The target is a NADAR domain-containing protein from Cyanobacteriota.

Target sequence: MAIYFYKADQPYGCFSNFSPHPVTIDGKQWPTVEHYYQAHKLLGTPDQPLMEMIRQVATPEEAAAIGRDRARTIRADWKTAKRSVMWRGVLTKFLTHLDLQQTLLKTGEEWLIEDSPRDYYWGCGKDGSGQNELGKMLMQVRTQIRNEISQTQRDRID

Starting minibinder sequence: RLTREEFLVMLRDDEDGYEFMMVYEASREAHAGSPEFVRGYDAAKDEYFATGSLSDEQIELFRQ

Every structure and binding outcome here comes from computation, and none has been measured.

We begin with Asp16 to His, in a loop of the binder. The aspartate forms a salt bridge with target Arg68 and rests against the like-charged Asp119, while its backbone hydrogen-bonds to the backbones of target Tyr120 and Tyr121. The variant is predicted to bind far more weakly, so the starting design remains the current lead. No reliable complex emerges, but a bulky ring may fit poorly where the two backbones run so close.

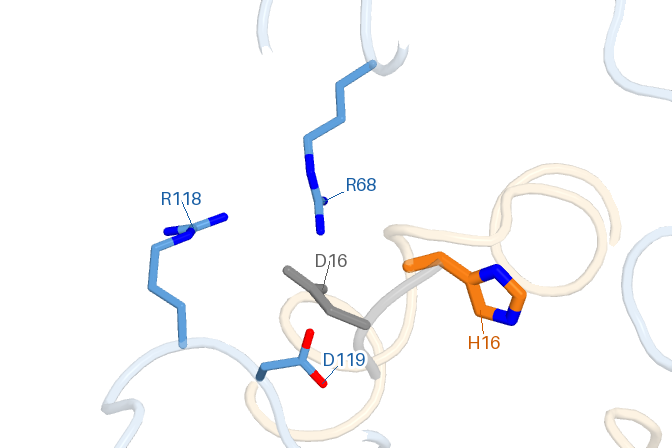
Asp16 to His, overlaid on the earlier pose, with the old side chain gray, the new one orange, and target Arg68, Arg118 and Asp119 blue. Throughout, dashed lines are the polar contacts of just the one model drawn; the description keeps to bonds found in a majority of the models.

Next comes Phe49 to Asn in the binder's third helix, where the ring lies against target Tyr120 and Gln131. Predicted binding is weaker, and Phe49 stays. Asparagine makes a backbone hydrogen bond to Gln131, and binder Lys45 gains a salt bridge with target Asp127, but these apparently cannot replace the aromatic packing.

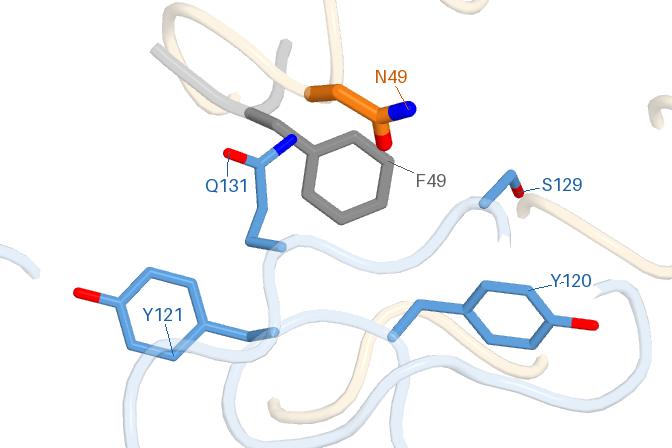
Phe49 to Asn, beside target Tyr120, Tyr121, Ser129 and Gln131.

Back in the binder's loop, Glu15 to Val replaces an acid that pairs with target Lys41. This substitution is predicted to be severely damaging and is dropped. The binder can no longer be placed with confidence, plausibly because a branched hydrocarbon offers nothing to a positively charged site.

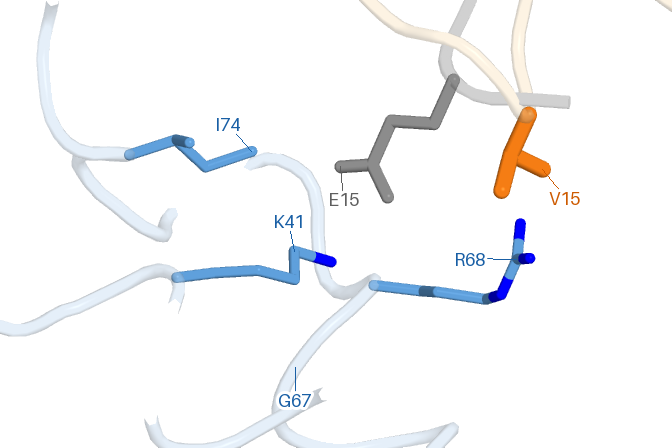
Glu15 to Val, overlaid on the earlier pose near target Lys41, Arg68 and Ile74.

Asp16 to Asn revisits the binder residue that bridges to target Arg68 and sits against Asp119. It is predicted to be tolerated, with no real gain, so the current lead keeps aspartate. Asparagine preserves the packing and backbone hydrogen bonds, shedding both the salt bridge and the repulsion, while binder Glu15 adds a backbone hydrogen bond to target Lys82. Taken with histidine, this suggests that shape matters more than charge here.

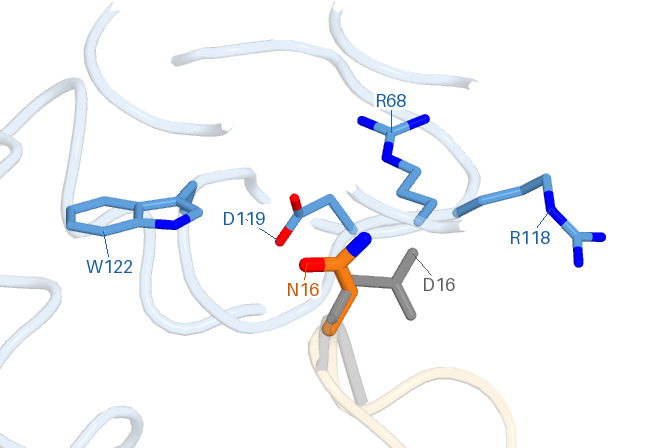
Asp16 to Asn, among target Arg68, Arg118, Asp119 and Trp122.

Now consider Lys45 to Leu in the binder's third helix, where the lysine only grazes target Ser129. The variant is predicted to bind much more weakly and is set aside. It yields no trustworthy complex, and so faint an original contact does not explain the loss.

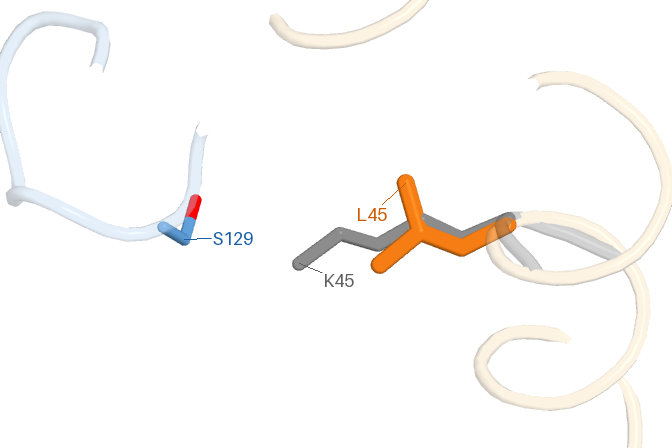
Lys45 to Leu, overlaid on the earlier pose next to target Ser129.

In the loop after that helix, Gly52 to Glu alters a residue that just brushes target Lys79. Predicted binding falls steeply, and glycine stays. An acid near a lysine might look attractive, but no dependable binding arrangement appears. Perhaps the site lacks room for a side chain, or the loop needs a backbone conformation that glycine adopts most easily.

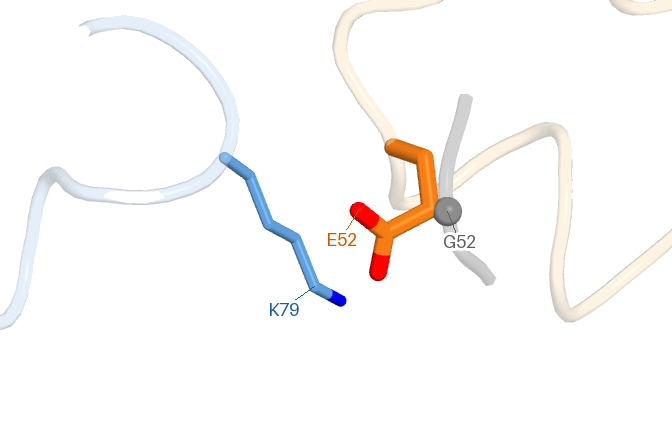
Gly52 to Glu, overlaid on the earlier pose near target Lys79.

The next step is Asp13 to Tyr in the binder's first helix, where the aspartate has no lasting contact with the target. This design is predicted to bind more tightly and becomes the current lead. Tyrosine lies against target Arg70 and Ile74, and binder Glu15 now nestles against target Lys41. The broad ring probably helps by covering the isoleucine and the hydrocarbon stretch of the arginine.

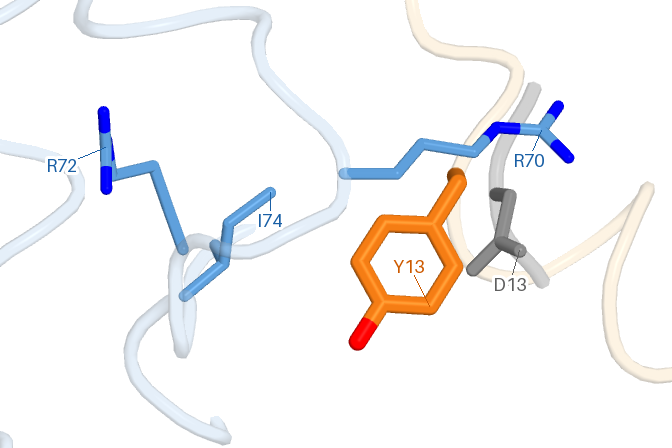
Asp13 to Tyr, with target Arg70, Arg72 and Ile74.

With Tyr13 in place, Glu19 to Asp shortens an acid in the binder's second helix that pairs with target Arg70. Predicted binding is essentially unchanged, and Glu19 is retained. Aspartate makes no persistent contact, which suggests that this salt bridge contributes little.

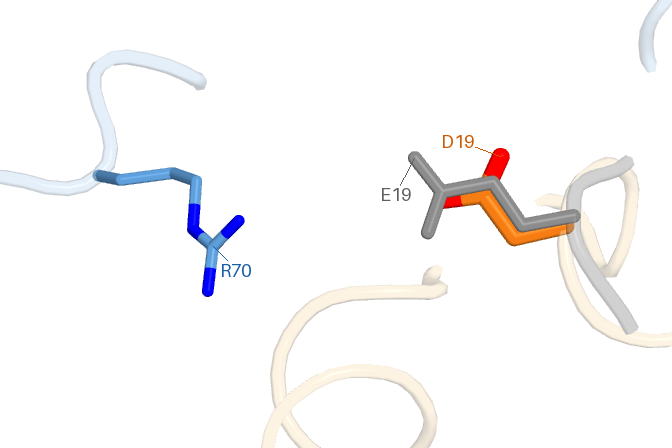
Glu19 to Asp, near target Arg70.

Glu15 to Asp applies the same shortening in the binder's loop, where glutamate now touches target Trp78 and Lys41 and forms a salt bridge with the latter. The substitution is predicted to be advantageous, and Asp15 joins Tyr13 in the current lead. Aspartate hydrogen-bonds to target Tyr37 and Trp78, presses against Tyr37, and pairs with both Lys41 and Lys82, adding a backbone hydrogen bond to Lys82. The shorter side chain seems to put its charge where several donors can reach it, something valine could not offer.

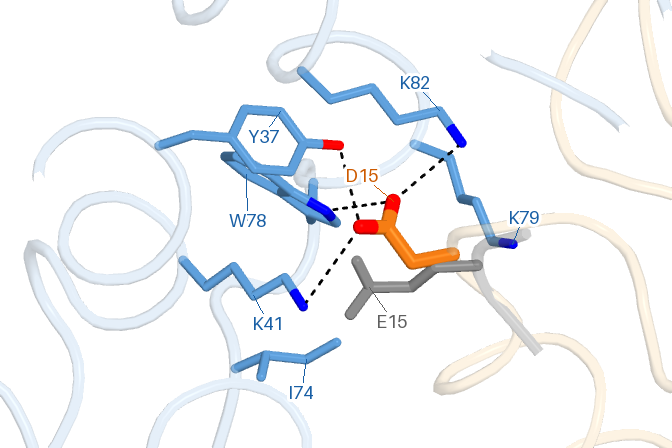
Glu15 to Asp, among target Tyr37, Lys41, Trp78 and Lys82.

Gly52 to Ala adds a methyl group to the binder glycine at the fringe of target Lys79. The result is far weaker predicted binding, so the current lead stands. As with glutamate, the binder finds no convincing placement. Since even a small neutral side chain has this effect, tight space or backbone geometry is a likelier cause than charge.

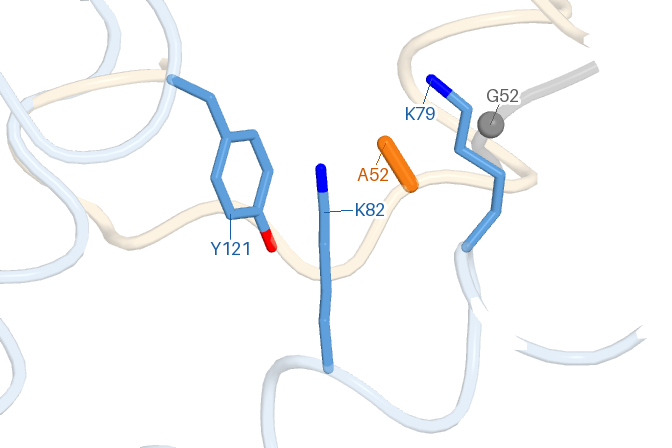
Gly52 to Ala, overlaid on the earlier pose with target Lys79, Lys82 and Tyr121.

We turn to Arg12 to Met in the binder's first helix. The arginine leans on target Ile74 and hydrogen-bonds to its backbone. Methionine is predicted to bind about equally well and is not adopted. It keeps the packing without the hydrogen bond, so that bond appears dispensable.

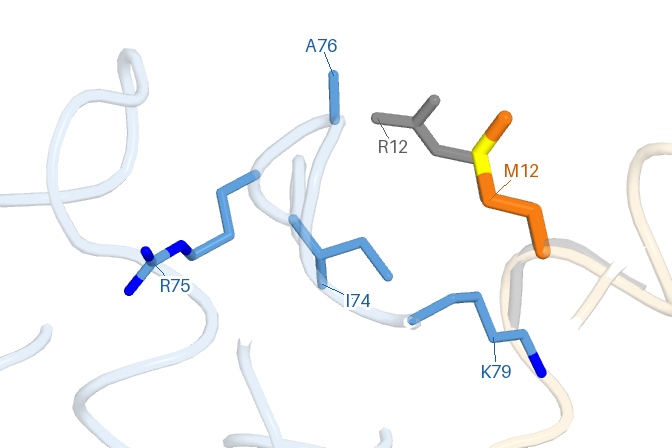
Arg12 to Met, alongside target Ile74, Arg75, Ala76 and Lys79.

Next door, Tyr13 to Gln replaces a ring that covers target Arg70 and Ile74 and, in the current lead, hydrogen-bonds to the backbone of target Arg72. This is predicted to be damaging, and tyrosine stays. Glutamine only skims those residues, supporting the idea that the ring's broad surface is what counts.

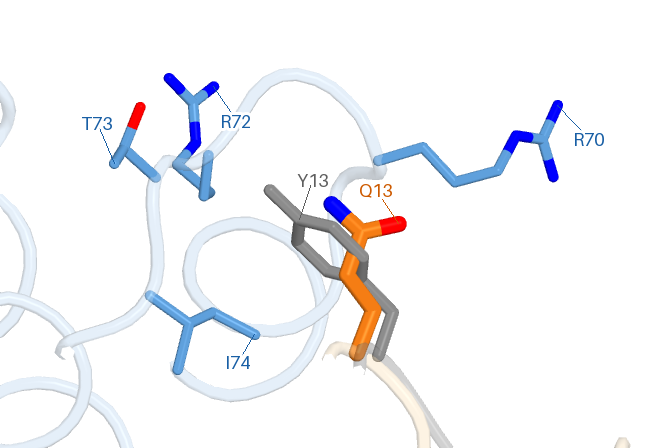
Tyr13 to Gln, facing target Arg70, Arg72, Thr73 and Ile74.

Phe37 to Lys changes a residue in the binder's third helix that has no regular contact with the target. The substitution is predicted to be tolerated but is not carried forward. Lysine does not engage the target either, which probably explains why so little changes.

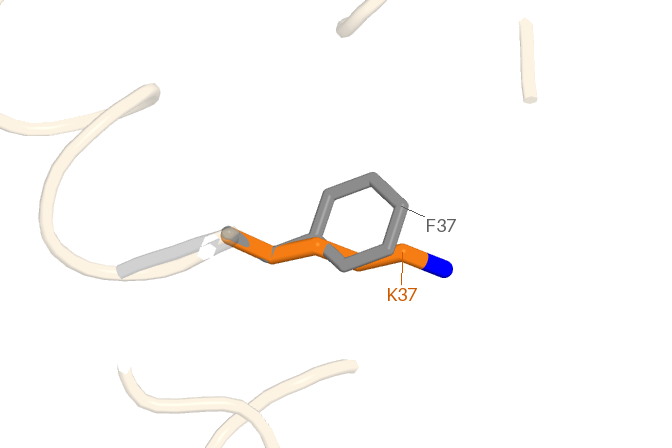
Phe37 to Lys, with no target residue close enough to draw.

At Asp14 to Ile we are back in the binder's loop, on a residue whose backbone hydrogen-bonds to target Lys79. The variant is predicted to bind far more weakly, and Asp14 is kept. There is no reliable complex to inspect. Because the original contact uses the backbone, the effect may be indirect, with branched isoleucine distorting the loop that presents Asp15 and Asp16.

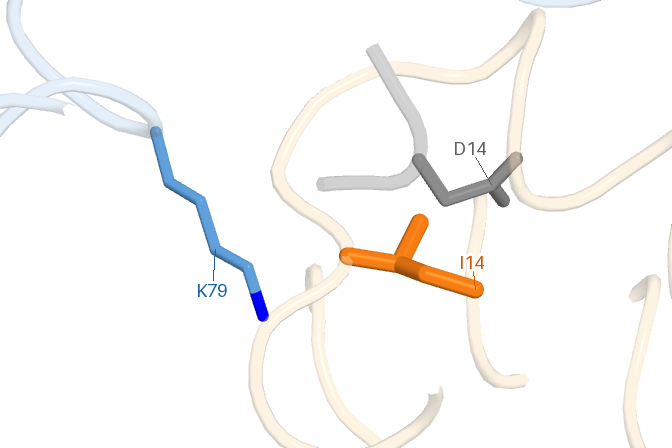
Asp14 to Ile, beside target Lys79.

In the binder's second helix, His31 to Asn swaps a residue with no sustained target contact. Predicted binding holds level, and the current lead keeps histidine. Asparagine also finds no partner on the target, consistent with a position outside the interface.

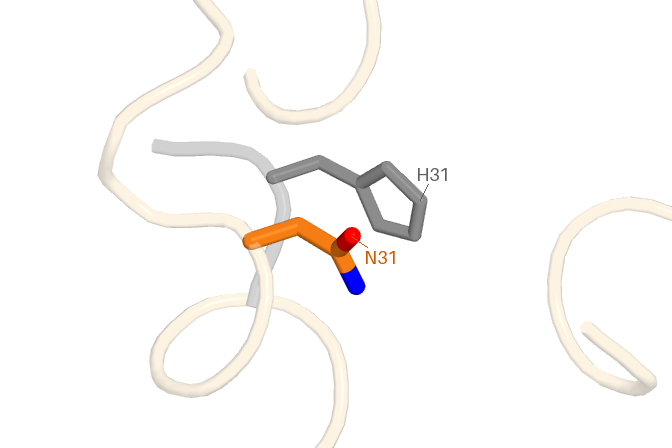
His31 to Asn, with no target residue near enough to show.

Arg12 to Tyr returns to the binder arginine that lies on target Ile74 and bonds to its backbone. Tighter binding is predicted, and Tyr12 enters the current lead. Tyrosine keeps both kinds of contact. Meanwhile binder Tyr13 gains a hydrogen bond to the backbone of target Arg70, and binder Asp15 loses its salt bridge with target Lys41. A rigid ring may seat this helix better than flexible arginine or methionine does, though the contacts alone do not settle it.

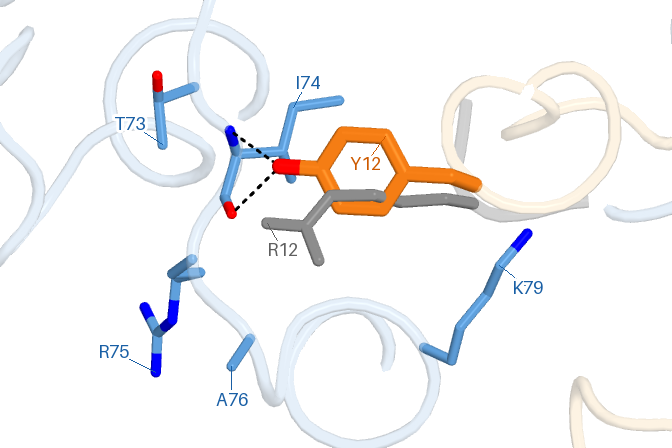
Arg12 to Tyr, with target Thr73, Ile74, Arg75, Ala76 and Lys79.

That design is the best of the series. It carries Arg12 to Tyr, Asp13 to Tyr and Glu15 to Asp, and is predicted to bind far more tightly than the start, through a confidently modelled interface.

Final sequence: RLTREEFLVMLYYDDDGYEFMMVYEASREAHAGSPEFVRGYDAAKDEYFATGSLSDEQIELFRQ

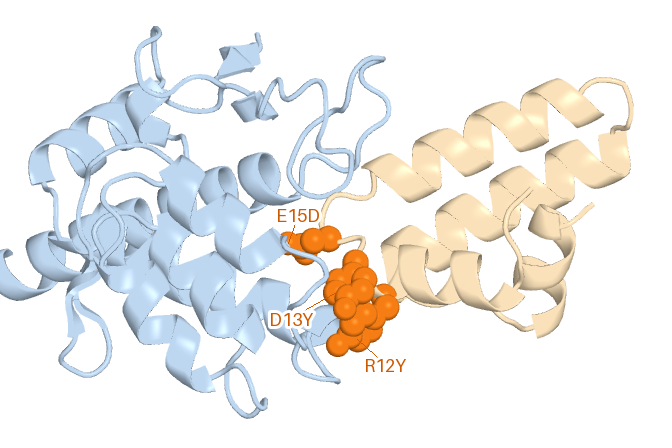
The whole final complex, with the target pale blue, the binder pale orange, and side chains that differ from the start as orange spheres.

So what does this target want from a binder? The predictions favor tyrosines at binder positions 12 and 13, covering target Ile74 and Arg70 and hydrogen-bonding to the backbone of that loop. At binder position 15 they favor a short acid that reaches target Tyr37, Trp78 and Lys82. On either side, they favor aspartate at 14, its backbone bonded to target Lys79, and a compact aspartate or asparagine at 16, its backbone paired with target Tyr120 and Tyr121. Phenylalanine at binder position 49 supplies aromatic packing against those same tyrosines and target Gln131.

The predictions argue against branched hydrophobic residues at binder positions 14 and 15, histidine at 16, and amides in place of the rings at 13 and 49. They also favor keeping binder Lys45 and Gly52, however lightly these touch the target, while positions 19, 31 and 37 appear to leave some room for variation.